# A nanobody at the helical face of a UPF0033 domain

A tyrosine stands out on the helical face of the target, a UPF0033 domain-containing protein from Betaproteobacteria. It belongs to a hydrophobic patch bordered by lysines, an arginine and an aspartate. All structures and binding effects described here came from computation, and none was measured.

Target sequence: MSENPIEVELDAIGQKCPMPLLSTKKALRNIEKGQILKIIATDKNAVKDLKAFCEYTDHEFIDDRSENETFIIRILKG

Starting nanobody (VHH): QVQLVESGGGLVQAGGSLRLSCAASGSDSFILAGGWYRQAPGKERELVAAIRFNGSIKYADSVKGRFTISRDNAKNTVYLQMNSLKPEDTAVYYCNFDFIFDVDDDDYIYSYWGKGTPVTVSS

Residues are numbered sequentially along each chain, not by an antibody scheme. In the starting model, the tyrosine, target Y56, met binder F30 of CDR1, F53 of CDR2 and N73 of the framework. The rest of CDR2 faced target K48 and D49, while CDR3 covered target L22, K25, K26 and R29. All mutations were in the binder, and each mutant was made from, and compared with, the best design so far.

## The hydrophobic patch and its charged borders

The first mutant combined L to Y at position 32, F to V at position 53 and D to Q at position 107. The verdict was a large predicted loss. Binder L32 had rested against target P18, binder F53 had spanned target L21, D49, A52, F53 and Y56, and binder D107 had formed salt bridges with target K25 and R29. The mutant could not be placed reliably, and no single mutation could be blamed.

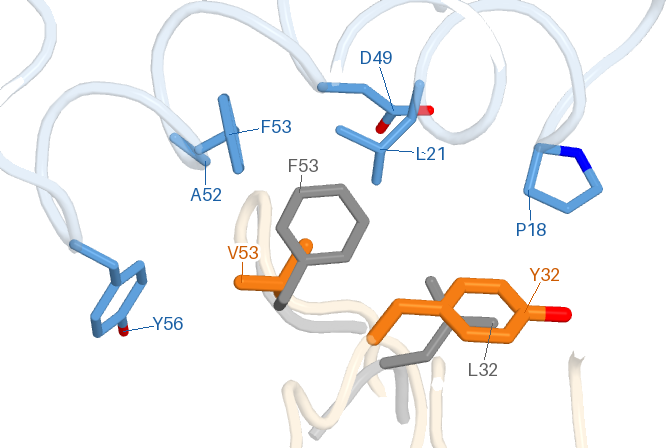
F to V at position 53 and L to Y at position 32 near target P18, L21, F53 and Y56, with old side chains gray, new ones orange and target residues blue. Each close-up shows one of several predicted models, with close polar atoms joined by dashes; the discussion ignores those that don't recur across predictions.

The mutant with D to E at position 102 and D to G at position 105, both in CDR3, showed improved predicted binding. Binder E102 kept the salt bridge to target R29 and also lay against that residue, plausibly through its extra methylene. The hydrogen bond from position 105 to R29 used the backbone, so glycine preserved it. Binder I100 also gained contact with target K25. Both mutations were carried forward.

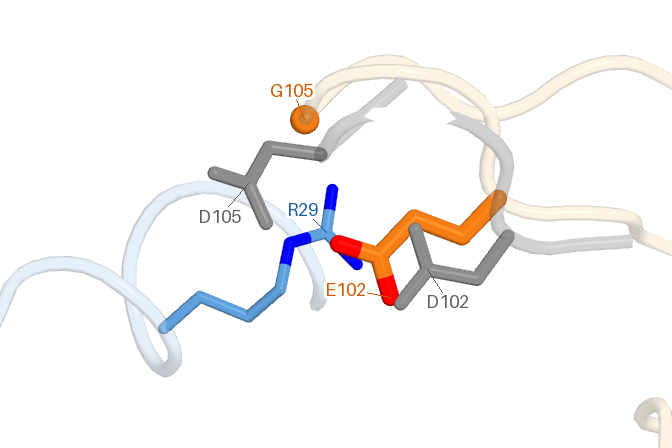
D to G at position 105 and D to E at position 102, beside target R29.

Pairing I to A at position 100 with D to N at position 106 was predicted to lower affinity. Binder I100 had covered target L22 and K25, whereas alanine only grazed L22. Asparagine reduced the salt bridge with target K26 to a hydrogen bond. Lost hydrophobic cover and lost charge pairing may both have contributed, despite new contacts with target L21 and L22 elsewhere.

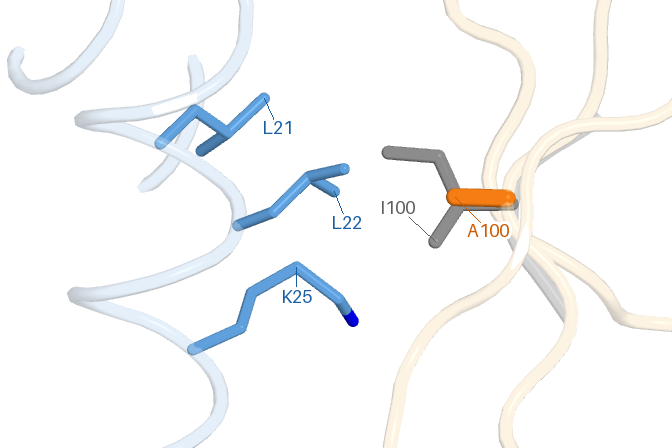
I to A at position 100, with target L21, L22 and K25.

S to D at position 56, V to I at position 103 and D to E at position 106 together gave a predicted gain. In CDR2, serine's hydrogen bond to target K48 became a salt bridge with closer packing, as suits a carboxylate beside a lysine. Binder E106 kept the bridge to target K26, and position 103 made no lasting contact before or after. The K48 pairing was the likeliest explanation, though it was not tested alone. With all three mutations, this became the best design so far.

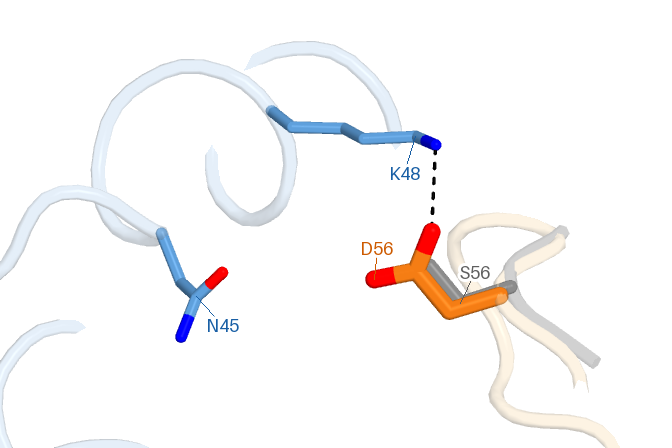
S to D at position 56, with target N45 and K48.

## The proline contact and the basic helix

The mutant with L to R at position 32 and D to Y at position 107 showed greatly reduced predicted binding. It put a charge where leucine had met target P18 and removed the carboxylate shared by target K25 and R29. Either mismatch could have mattered, but the model settled on no dependable arrangement.

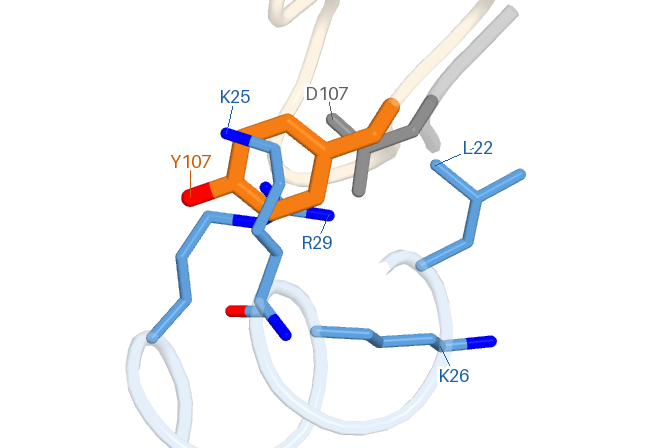
D to Y at position 107, laid onto the earlier design's pose, with target L22, K25, K26 and R29.

L to M at position 32 with G to W at position 105 was classed as affinity-lowering in the prediction. Methionine still touched target P18, and tryptophan kept the backbone hydrogen bond to target R29 while adding side-chain contact. These contacts did not explain the decline.

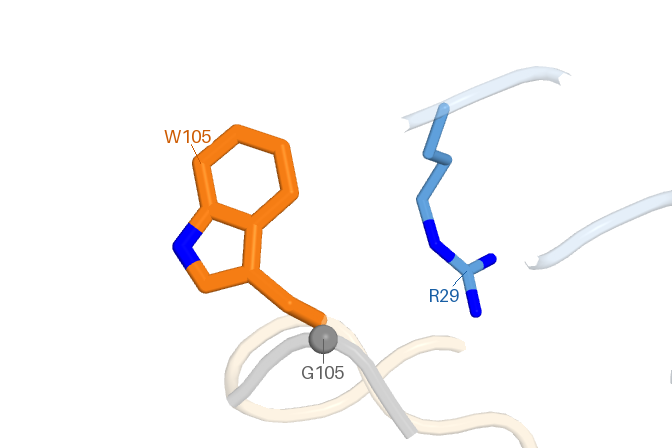
G to W at position 105, beside target R29.

## CDR2 and the aromatic patch

For R to K at position 52, F to I at position 53 and G to R at position 105, the predicted verdict was a large loss. Lysine kept the positive charge but not arginine's salt bridge to target D49, perhaps for lack of reach. Isoleucine touched only target A52 and Y56 and lost the backbone hydrogen bond to Y56. Binder R105 lay against target R29 and bonded to target N30, but gave up the backbone bond to R29.

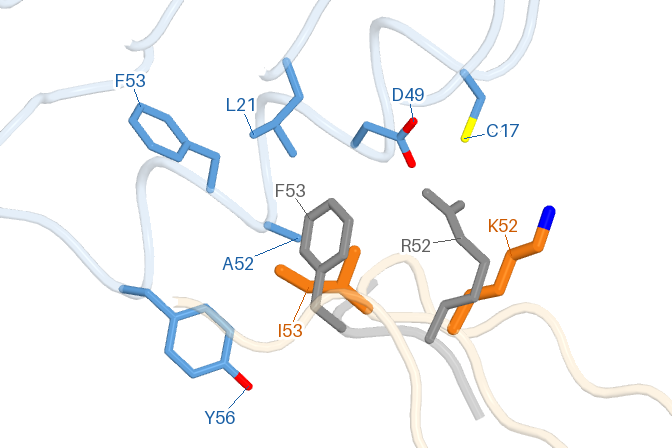
F to I at position 53 and R to K at position 52, with target L21, D49, A52, F53 and Y56.

Combining L to Q at position 32, F to L at position 53 and E to V at position 106 sharply reduced predicted binding. The mutations made the partner of target P18 polar, removed the ring from the aromatic patch and took away the counter-charge for target K26. No trustworthy complex emerged in which to tell these effects apart.

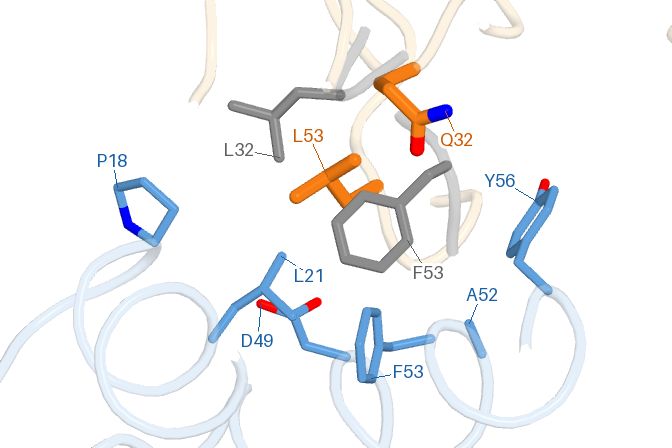
F to L at position 53 and L to Q at position 32, laid onto the earlier design's pose, with target P18, L21, F53 and Y56.

The mutant carrying F to H at position 53 and N to T at position 54 was predicted to be strongly affinity-lowering. Histidine hydrogen-bonded to the backbone of target D49 and kept the bond to target Y56, but no longer lay against target L21, F53 or Y56. Threonine touched target K48 and A52, yet lost asparagine's hydrogen bond to D49. The smaller, more polar ring appeared a poor match for this hydrophobic surface.

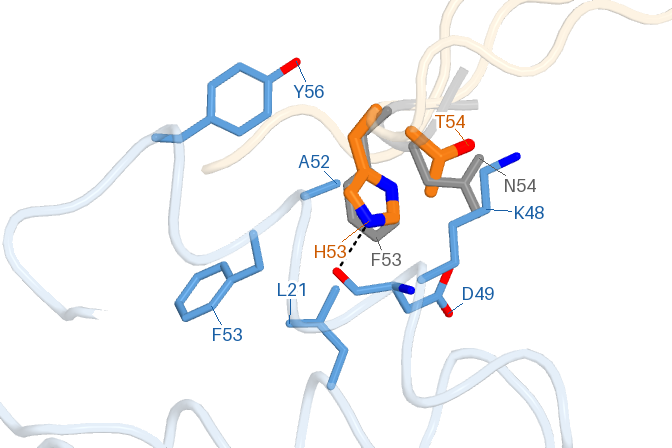
F to H at position 53 and N to T at position 54, with target L21, K48, D49, F53 and Y56.

F to L at position 53 with I to N at position 100 came out as a large predicted loss. Leucine reached only target A52, suggesting that hydrophobicity could not replace a broad, flat ring. Asparagine stayed against target L22 and K25 and hydrogen-bonded to K25, but set a polar amide beside a leucine. Binder L32 also lost contact with target P18.

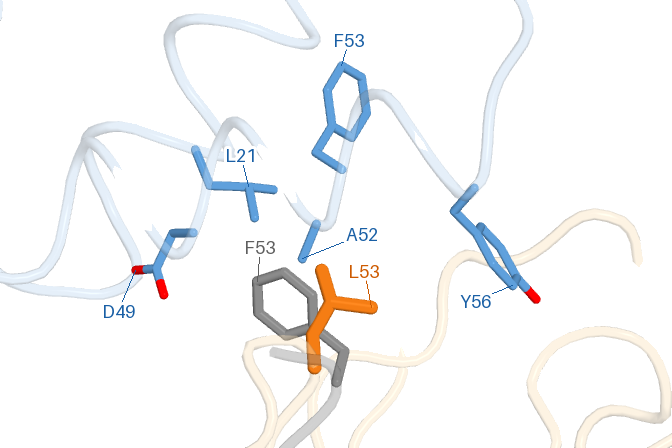
F to L at position 53, with target L21, D49, A52, F53 and Y56.

## Loop positions behind the interface

The mutant with D to I at position 28, A to G at position 33 and Y to G at position 110 showed reduced predicted binding. None of these positions held a persistent target contact before or after. Even so, binder F53 parted from target F53, and binder D56 lost its packing against target K48. The glycines may have loosened the loops, an indirect effect that the contacts could not establish.

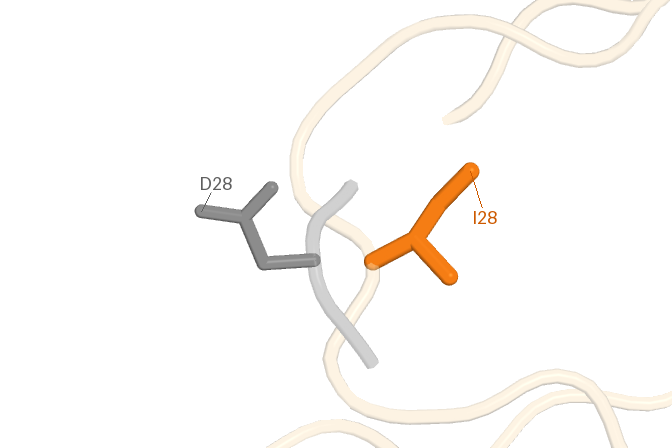
D to I at position 28, with the old binder laid onto the new pose and no target residue close enough to be drawn.

## CDR3 and the neighboring CDR2 surface

E to Q at position 102 with D to I at position 107 was expected to lower affinity severely. The mutations removed both carboxylates that had paired with target R29, including the one that also engaged target K25. The complex could not be modelled with confidence, consistent with this basic helix needing acidic partners.

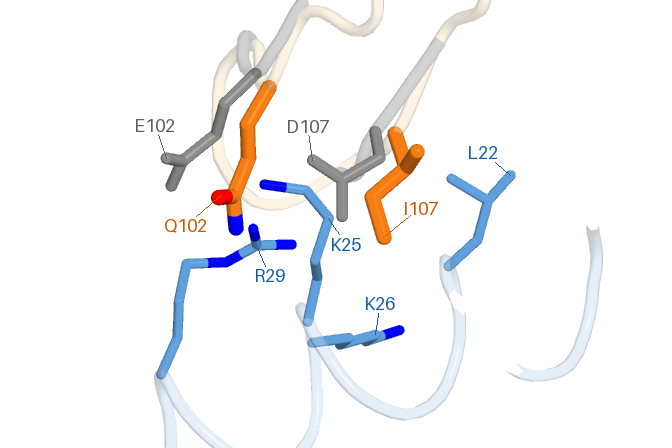
D to I at position 107 and E to Q at position 102, laid onto the earlier design's pose, with target L22, K25, K26 and R29.

For F to S at position 53 with I to P at position 109, the prediction was a large loss. Serine offered little to cover the aromatic patch, while proline replaced a side chain that had touched target L22 and may have constrained CDR3. The mutant's placement was too uncertain to assign contacts.

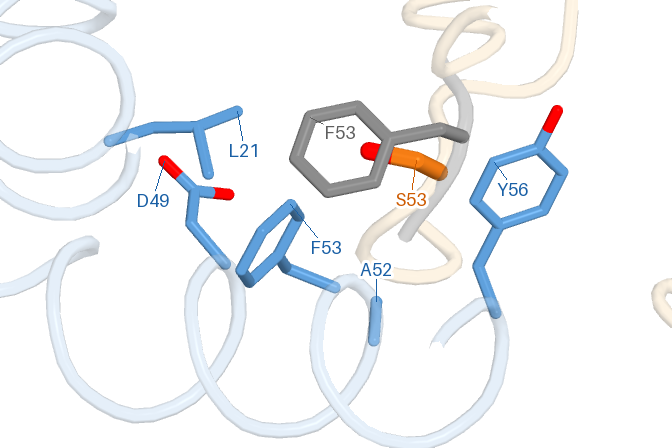
F to S at position 53, with target L21, D49, A52, F53 and Y56.

The mutant with R to S at position 52, D to M at position 56 and G to R at position 105 showed much weaker predicted binding. Serine lost the salt bridge to target D49, and methionine touched target K48 without pairing with its charge. Binder R105 kept the backbone bond to target R29 and added a bond to target N30. The missing CDR2 salt bridges offered the simplest explanation.

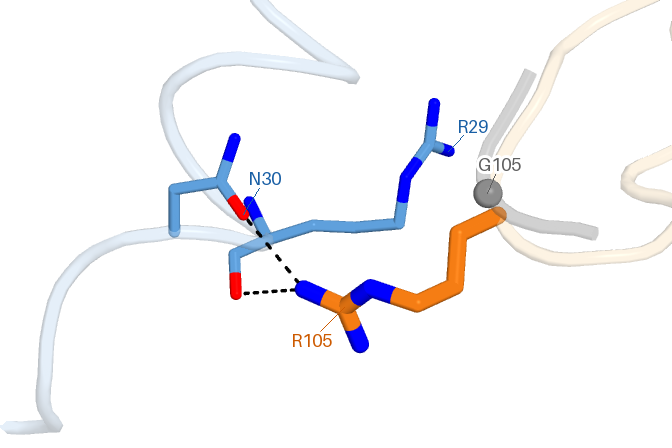
G to R at position 105, with target R29 and N30.

F to Y at position 53, I to L at position 100 and G to L at position 105 were together predicted to be affinity-lowering. Tyrosine kept most of phenylalanine's contacts but lost those with target Y56. Binder L100 still covered target L22 and K25, and binder L105 kept the backbone bond to target R29. Elsewhere, binder E102 gained a salt bridge to K25, but binder L32, E106 and I109 lost their links to target P18, K26 and L22, respectively. Even conservative mutations seemed able to shift the fit.

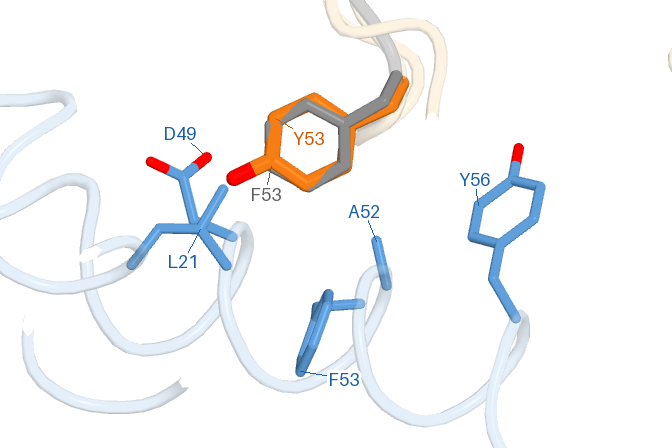
F to Y at position 53, with target L21, D49, A52, F53 and Y56.

A to S at position 33, G to M at position 34 and F to V at position 53 drew a verdict of large predicted loss. The two CDR1 positions had no stable target contact in either form. Valine touched only target Y56, without the backbone hydrogen bond, and was probably too short to span the patch.

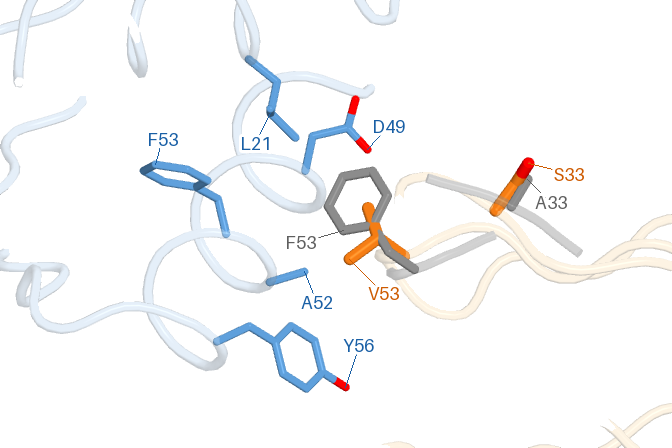
F to V at position 53 and A to S at position 33, with target L21, D49, A52, F53 and Y56.

## The assembled interface

The best design overall carried S to D at position 56, D to E at positions 102 and 106, V to I at position 103 and D to G at position 105. It was predicted to bind far better than the starting nanobody, with a confidently modelled interface.

Final sequence: QVQLVESGGGLVQAGGSLRLSCAASGSDSFILAGGWYRQAPGKERELVAAIRFNGDIKYADSVKGRFTISRDNAKNTVYLQMNSLKPEDTAVYYCNFDFIFEIDGEDYIYSYWGKGTPVTVSS

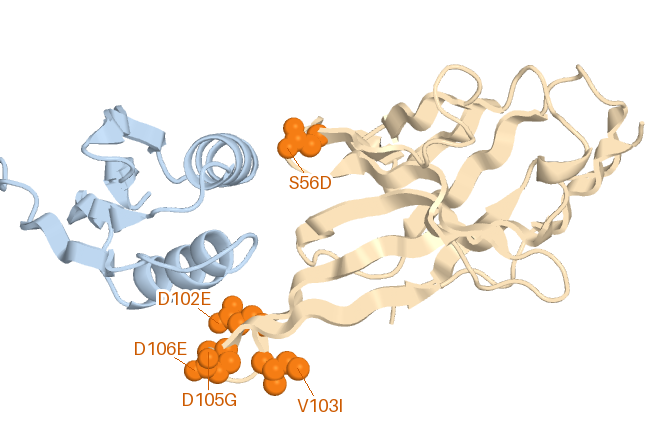
The final complex, with the target pale blue, the binder pale orange and side chains that differ from the start as orange spheres.

The predictions favored hydrophobic contacts flanked by matched charges, although mutations always came in groups and individual roles remained inferences. At binder position 53 they favored phenylalanine, spanning target L21, A52, F53 and Y56, with binder F30 and N73 also engaging Y56. Binder L32 supplied nonpolar cover for target P18, as I100 and I109 did for target L22.

Around these, the favored partners were binder R52 and N54 for target D49, and carboxylates for the basic residues: binder D56 for K48, E102 for R29, E106 for K26, and D107 for K25 and R29. Glycine sufficed at position 105, where the backbone made the bond.

The predictions argued against replacing the ring at position 53, neutralizing the paired acids, shortening R52, placing polar side chains at the hydrophobic contacts or adding bulk at position 105. Every mutant lacking D107 also lacked a reliable pose, making that aspartate a particularly risky residue to change.